Side-chain recognition between a nanobody and a TIGR02301 family protein

The target is a TIGR02301 family protein, or one domain of it: MRLRRTILAMAAVTALLATAPARAIETPYDNQLLRLSEVLGSVHFLSNLCGEKSDVWRERMLSLLQAEGPEDERRSNMIARFNHGYRSFQAIYRRCTPSARHAFRRYMDEGAKISDEMVLRYGN

The starting binder is a nanobody of 119 residues: QGQLVESGGGLVQPGGSLRLSCADAGSTSVFSEMAWYRQAPGKERELVARIVDPRYIKYADFVKGRFTISRDNAKSTLYLQMNSLKPEDTAMYYCARTDLYYDGPKTYWGQGTRVTVSA

This is the structural model for those sequences.
Amino acid sequence: MRLRRTILAMAAVTALLATAPARAIETPYDNQLLRLSEVLGSVHFLSNLCGEKSDVWRERMLSLLQAEGPEDERRSNMIARFNHGYRSFQAIYRRCTPSARHAFRRYMDEGAKISDEMVLRYGN
Amino acid sequence: QGQLVESGGGLVQPGGSLRLSCADAGSTSVFSEMAWYRQAPGKERELVARIVDPRYIKYADFVKGRFTISRDNAKSTLYLQMNSLKPEDTAMYYCARTDLYYDGPKTYWGQGTRVTVSA
Repeated sequence: MRLRRTILAMAAVTALLATAPARAIETPYDNQLLRLSEVLGSVHFLSNLCGEKSDVWRERMLSLLQAEGPEDERRSNMIARFNHGYRSFQAIYRRCTPSARHAFRRYMDEGAKISDEMVLRYGN
Repeated sequence: QGQLVESGGGLVQPGGSLRLSCADAGSTSVFSEMAWYRQAPGKERELVARIVDPRYIKYADFVKGRFTISRDNAKSTLYLQMNSLKPEDTAMYYCARTDLYYDGPKTYWGQGTRVTVSA
């Protein structure tokens, strides 16, 4: 006897739990990961605009992707957020103005801080 | 948008090898995904391999080590080395570039190059 009773509400609840827990248990980690990706893109642009050209922040993004091993959609979202951060500042600044330098310093500090927090938690 | 131009397709015997190339004159994103897809007549287009960087590659299960995707960013060229080819690999092979934007991905396609593996 299956215990199917018509707890159709139970079946509906099970279906909701199957989908809702995935969405309702979105971790703050995933939101931080997407924000970190966006900040890395912003810093990559600002660093190249206001500092010496380098791939340091691009390489950090690649290391993050390799460490996280995200599947198709998560990977695409992380990369899209990086590109968005880059293009957002590219659209605002054509040269390194004082306000670009302020943004560069703040975003660089934030990116490094978030990156260090993630490495510390993930590495242990 | 740029042009994606595939080359290197042809007729080959089972067990043979081919190297496909895809020139991408329009690539401007900091990161983009490039991929090879294939489509046999009457079938849906299916992923063969995808690459962002040499450290981040994904292969379809049916590839199982027979194909190697690579990307030369300096030449804006994508490659697919195909070894141990089988008749079921016969298909039109397409190069694709997916530019990843905040509001969603945008995929650009080449015209394709035909691979025929016949006994």

The site is a helical surface running roughly from Arg58 to Arg87 of the target. Its nonpolar side chains, including Leu62, Leu65, Ile79 and Phe82, lie among charged ones such as Glu59, Arg75 and Arg81. Residues are numbered sequentially along each chain, without an antibody numbering scheme. All structures and binding effects described here are computed, and none has been measured.

Each trial alters the current lead, the best design so far, and is compared with it. Changed residues always belong to the binder, and the residues they touch belong to the target.

Trial 1 makes the change Val30→His in CDR1, where the valine rests against the target's Phe82 and Tyr86. The variant ranks worse. It has no reliably modelled pose, so one can only infer that a larger, polar ring suits this aromatic patch poorly.

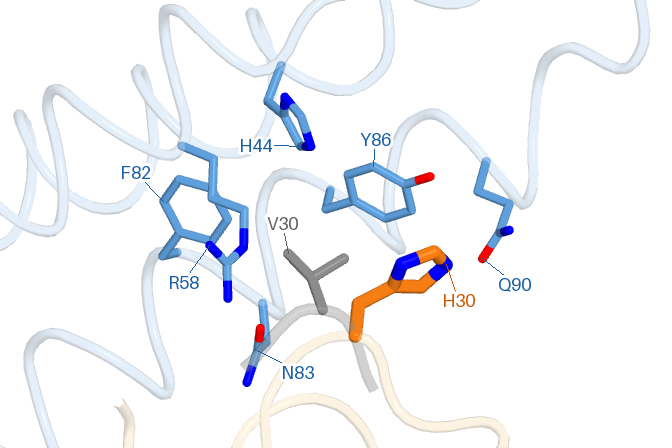
Val30→His laid onto the earlier pose, with the old side chain gray, the new one orange and target residues, including Phe82 and Tyr86, blue. These views use one predicted model apiece and draw its polar contacts as dashes; the text goes by what most predictions agree on, which may be fewer bonds.

Trial 2 combines Arg55→His in CDR2 with Tyr101→Trp in CDR3. The arginine forms a salt bridge with Glu59 and touches Leu62, while the tyrosine lies against Arg87. The pair is predicted to weaken binding. The binder's placement becomes uncertain, and neither change can be singled out as the cause.

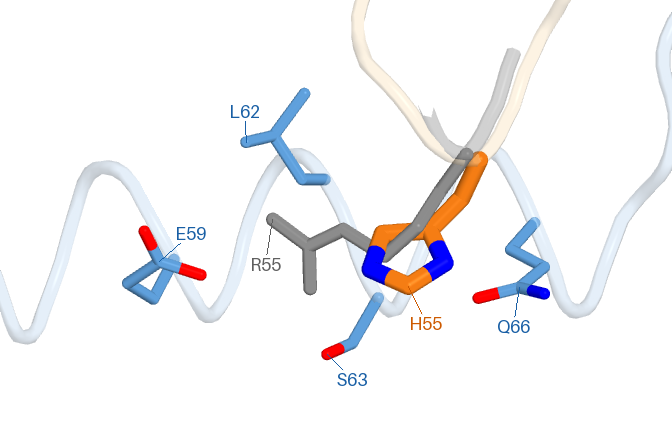
Arg55→His laid onto the earlier pose, near target Glu59 and Leu62.

In trial 3, Phe31→Tyr adds a hydroxyl to a CDR1 ring that sits among Arg58, Met61, Leu62, Ile79 and Phe82, with its backbone hydrogen-bonded to Asn83. This is computed to be unfavorable. No dependable pose emerges, but burying a hydroxyl in largely nonpolar surroundings is a plausible cost.

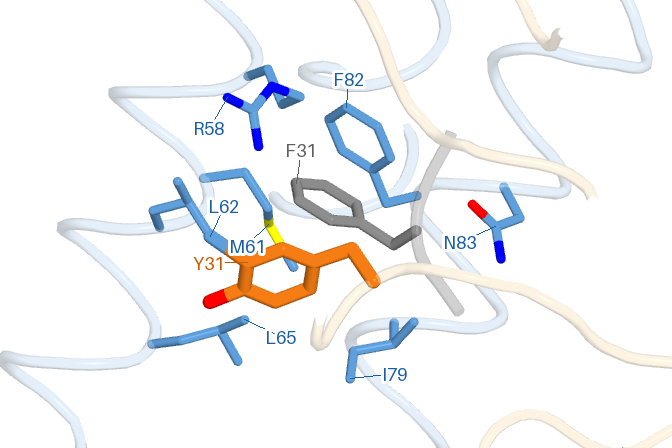
Phe31→Tyr with target Met61, Leu62, Ile79 and Phe82.

Trial 4, Arg55→Gly, removes the side chain that pairs with Glu59 and leans on Leu62. The variant ranks about the same and is not kept. Glycine makes no lasting contact. Elsewhere, binder Tyr101 gains a hydrogen bond to Arg87, and binder Tyr56 loses one to Pro70. The salt bridge appears dispensable, or its loss is offset.

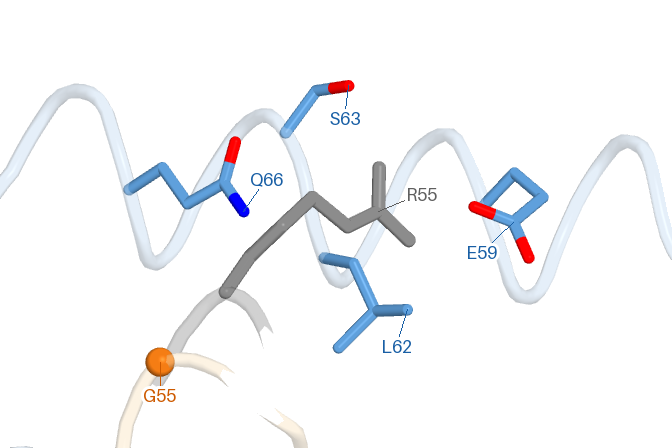
Arg55→Gly with target Glu59, Leu62, Ser63 and Gln66.

Trial 5 makes Tyr56→Arg in CDR2, replacing a ring that lies against Arg75 and hydrogen-bonds to the backbone of Pro70. The change is predicted to weaken binding. The complex cannot be modelled with confidence, though a positive charge near the target's Arg75 may be repelled.

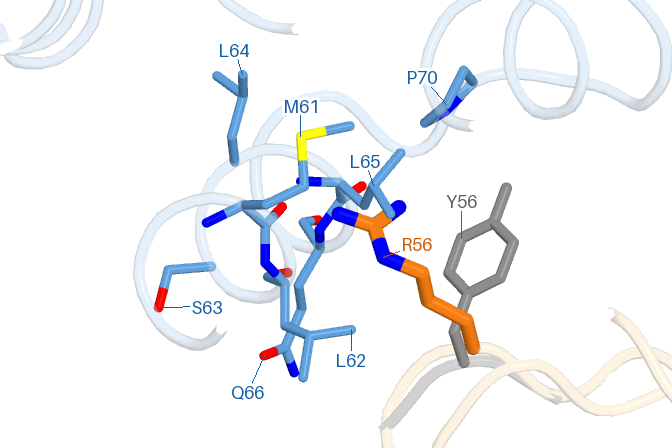
Tyr56→Arg laid onto the earlier pose, near target Leu65, Gln66 and Pro70.

Trial 6 joins Glu33→Thr in CDR1 to Arg55→His. The old residues form salt bridges with Arg75 and Glu59, respectively. The variant ranks worse, and its pose is unresolved. Since position 55 tolerates glycine, suspicion falls on the loss of Glu33, although histidine could carry its own penalty.

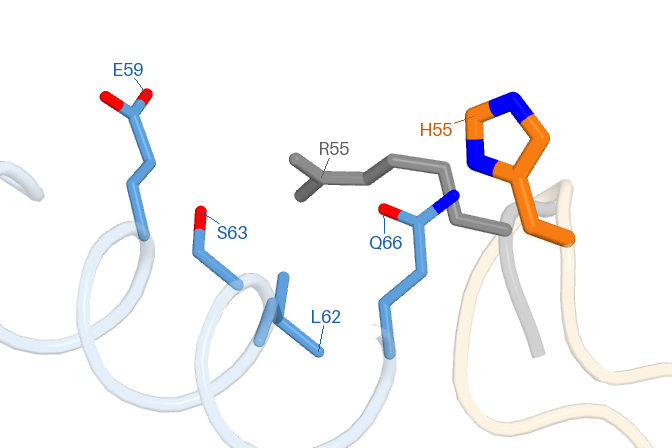
Arg55→His with target Glu59, Leu62, Ser63 and Gln66.

Trial 7 alters CDR3 with Leu100→Val and Tyr102→Arg. The leucine covers Ser76, Ile79 and Ala80 and makes a backbone hydrogen bond to Asn83, and the tyrosine meets Arg81 and His84. Together the changes are computed to be unfavorable, and they yield no trustworthy pose. Shorter reach at 100 or charge repulsion at 102 could be responsible.

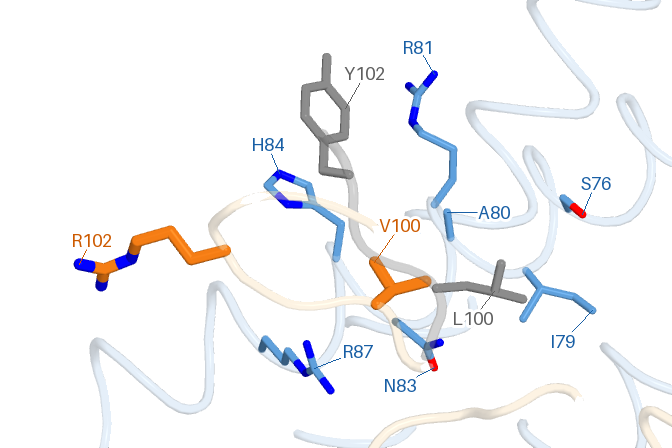
Leu100→Val and Tyr102→Arg laid onto the earlier pose, near target Ile79, Ala80, Arg81 and His84.

In trial 8, Leu100→Tyr puts a ring in place of the same leucine over Ser76, Ile79 and Ala80. It is predicted to strengthen binding, and the variant becomes the current lead. Tyrosine keeps that packing and adds a hydrogen bond to Arg75, while its backbone now bonds to Arg87 instead of Asn83. Binder Tyr56 also gains contact with Leu65. A broad ring with a polar tip probably suits a nonpolar patch with a charged edge.

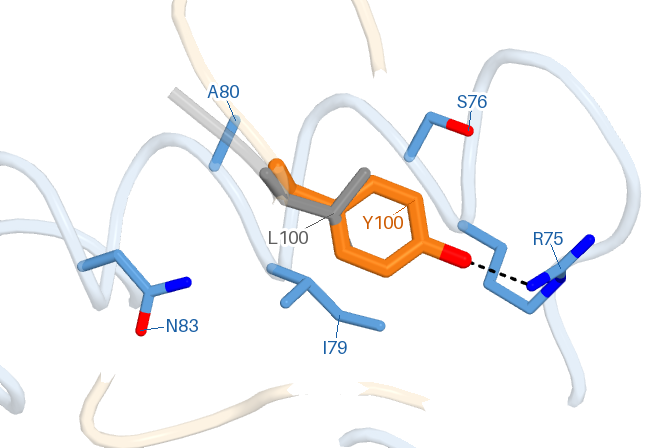
Leu100→Tyr with target Arg75, Ser76, Ile79 and Ala80.

Trial 9 pairs Asp53→Asn in CDR2 with Tyr100→Leu, which removes the ring just described. In the current lead, the aspartate forms a salt bridge with Arg58, touches Leu62 and lies near the like charge of Glu59. The variant ranks worse. The binder shifts, so that Asn53 hydrogen-bonds to Ser76 and Asn77 and Leu100 moves to Asn83 and Tyr86. Given trial 8, losing the tyrosine likely contributes, but the role of Asn53 is unclear.

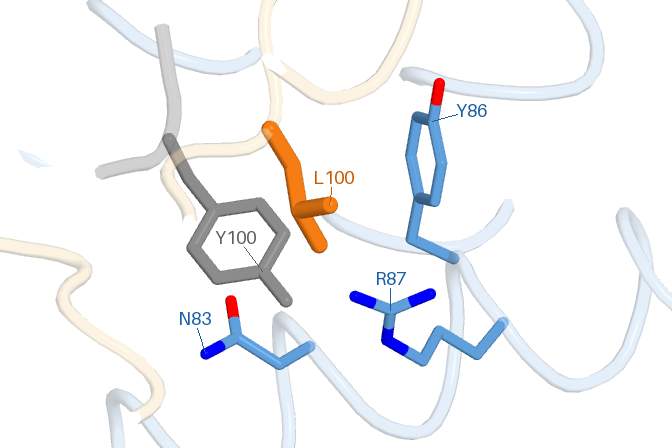
Tyr100→Leu near target Asn83, Tyr86 and Arg87, with the old binder laid onto the new pose.

Trial 10 makes Tyr102→Trp, where the tyrosine now hydrogen-bonds to Arg81 as well as resting on it and His84. The change is computed to be unfavorable. Tryptophan only grazes His84, and binder Asp53 loses its salt bridge to Arg58. The double ring may be too bulky to settle here.

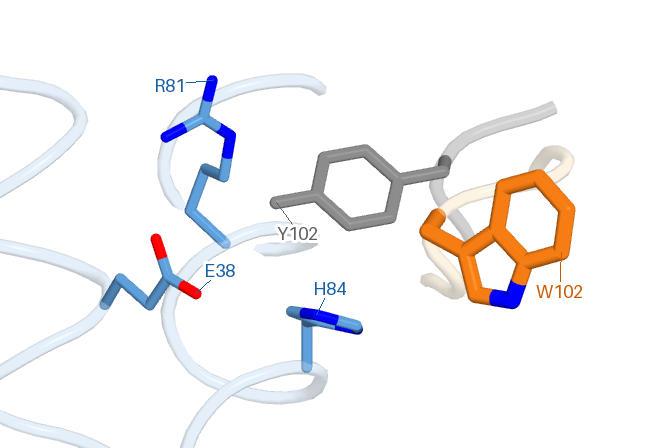
Tyr102→Trp with target Glu38, Arg81 and His84.

Trial 11, Val30→Leu, lengthens a side chain that touches Tyr86 in the current lead. The variant ranks worse. Leucine reaches Asn83 and Arg87 as well as Tyr86, so the contacts alone do not explain the loss.

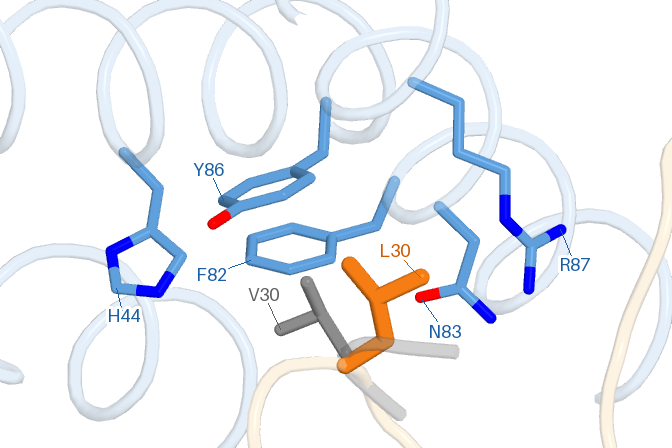
Val30→Leu with target Asn83, Tyr86 and Arg87.

Trial 12 places a flexible chain at the same spot beside Tyr86, through Val30→Met. This is predicted to weaken binding. Methionine touches the same residues as leucine, while binder Tyr101 gains a hydrogen bond to Arg87 and the Tyr100 backbone loses its own. Taken with histidine and leucine, the result suggests that position 30 prefers a compact side chain.

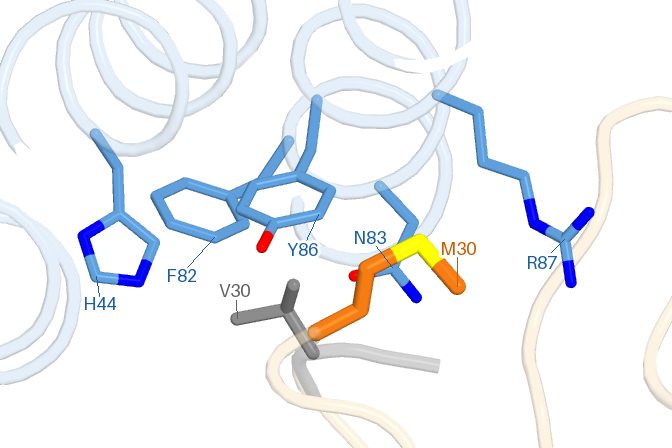
Val30→Met with target Asn83, Tyr86 and Arg87.

In trial 13, Tyr102→Ser keeps a hydroxyl but removes the ring that lies against Arg81 and His84. The variant ranks worse. Serine retains only the His84 contact and is probably too short to span both residues.

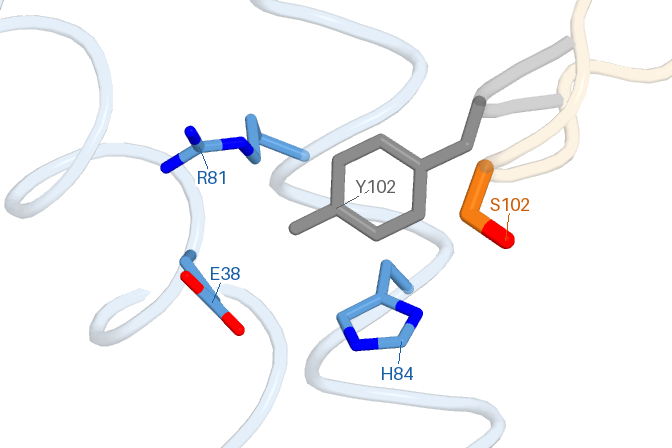
Tyr102→Ser with target Glu38, Arg81 and His84.

Trial 14 makes Phe31→Pro. In the current lead, the phenylalanine contacts Arg58, Met61, Leu62 and Phe82, and its backbone bonds to Asn83. The variant ranks far worse, with no credible placement on the target. Proline lacks an amide hydrogen and restricts the backbone, so it may disrupt both that bond and the shape of CDR1.

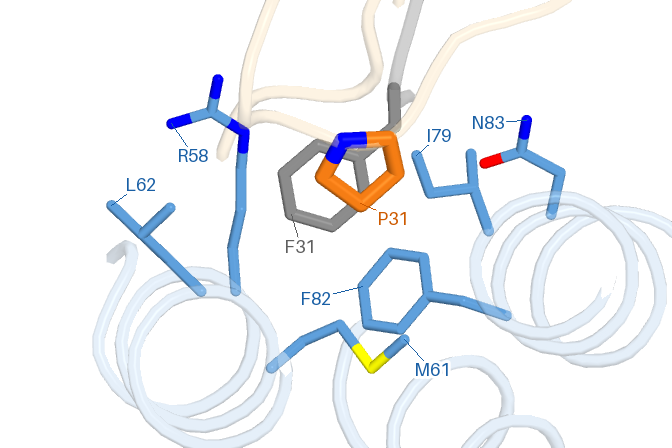
Phe31→Pro with target Leu62, Phe82 and Asn83.

Trial 15, Arg55→Ile, replaces a residue that now pairs with Glu59 and hydrogen-bonds to Ser63. It is computed to be unfavorable. Isoleucine touches Gln66 instead, and binder Tyr56 loses contact with Leu65. Because glycine is tolerated in the starting design, an awkward branched shape is a likelier cause than lost charge alone.

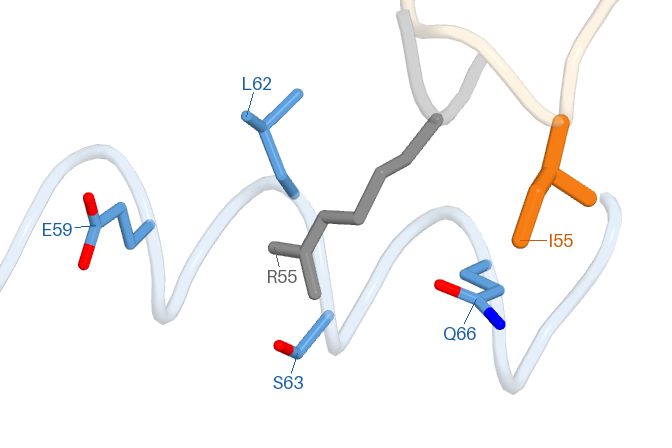
Arg55→Ile with target Glu59, Ser63 and Gln66.

Trial 16 makes Tyr56→Leu, where the tyrosine contacts Leu65 and Arg75 and bonds to the Pro70 backbone. The variant ranks better and becomes the current lead, with Tyr100 retained. Leucine settles against Leu65 and Gln66, and binder Val30 gains contacts with His44 and Arg58. An aliphatic fit against this helix seems to be worth more than the lost hydrogen bond.

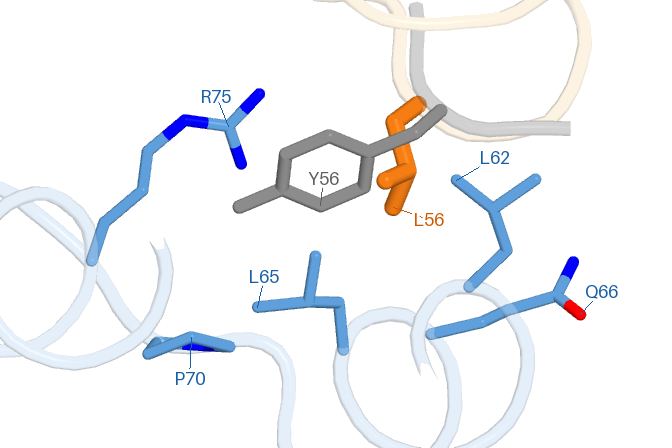
Tyr56→Leu with target Leu65, Gln66, Pro70 and Arg75.

In trial 17, Lys58→Thr alters a binder CDR2 residue that has no persistent contact with the target. The change is predicted to weaken binding. Threonine has no such contact either, so the interface offers no direct explanation.

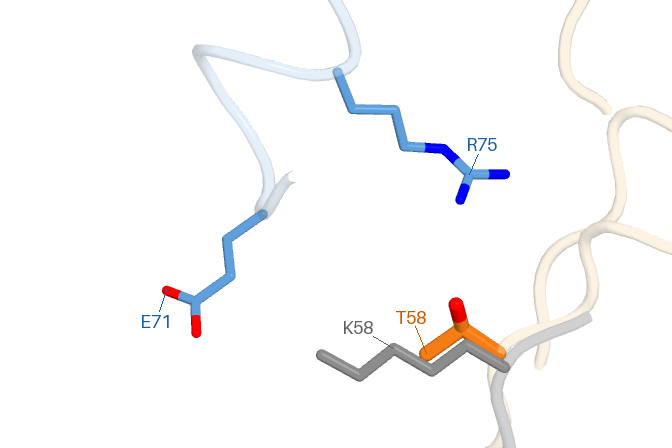
Lys58→Thr with target Glu71 and Arg75.

Trial 18 combines Phe31→Val with Tyr102→Phe. In the current lead, Phe31 touches Arg58, Met61, Leu62, Ile79 and Phe82, and Tyr102 touches only His84. The pair is computed to be favorable, and both changes are kept. Val31 holds on to Leu62, Ile79, Phe82 and the backbone bond to Asn83, while Phe102 meets both Arg81 and His84. Binder Ser29 loses a hydrogen bond to Arg87, and Val30 gives up His44 and Arg58. Better seating of either loop may outweigh these losses, but the credit cannot be divided.

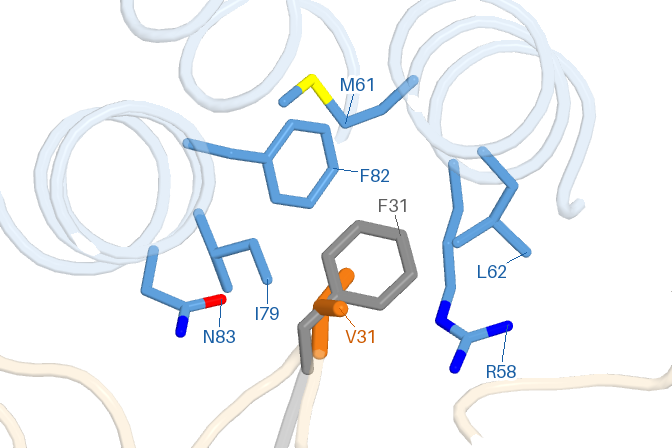
Phe31→Val with target Leu62, Ile79, Phe82 and Asn83.

The best design overall carries Phe31→Val, Tyr56→Leu, Leu100→Tyr and Tyr102→Phe. It ranks far better than the start, and its interface is predicted with confidence.

Its sequence is: QGQLVESGGGLVQPGGSLRLSCADAGSTSVVSEMAWYRQAPGKERELVARIVDPRLIKYADFVKGRFTISRDNAKSTLYLQMNSLKPEDTAMYYCARTDYYFDGPKTYWGQGTRVTVSA

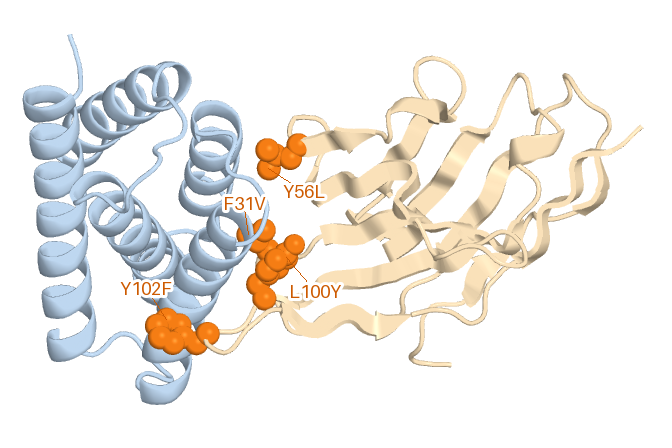
The whole final complex, with the target pale blue, the binder pale orange and the side chains that differ from the start as orange spheres.

Against this target, the predictions favor modest aliphatic side chains in CDR1 and CDR2: Val30 beside Tyr86, Val31 against Leu62, Ile79 and Phe82, and Leu56 against Leu62, Leu65 and Gln66. In CDR3 they favor single aromatic rings, with Tyr100 over Ser76, Ile79 and Ala80, Tyr101 on Arg87, and Phe102 across Arg81 and His84. Val31 and Phe102 are supported only as a pair. The backbones of binder residues 31 and 100 hydrogen-bond to Asn83, and binder Glu33 and Arg55 form salt bridges with Arg75 and Glu59, although the Arg55 bridge appears optional.

The predictions disfavor larger residues at binder position 30, tyrosine and especially proline at 31, isoleucine at 55, arginine at 56, threonine at 58, and either tryptophan or serine at 102. On this surface, a side chain's fit appears to matter more than how many residues it touches.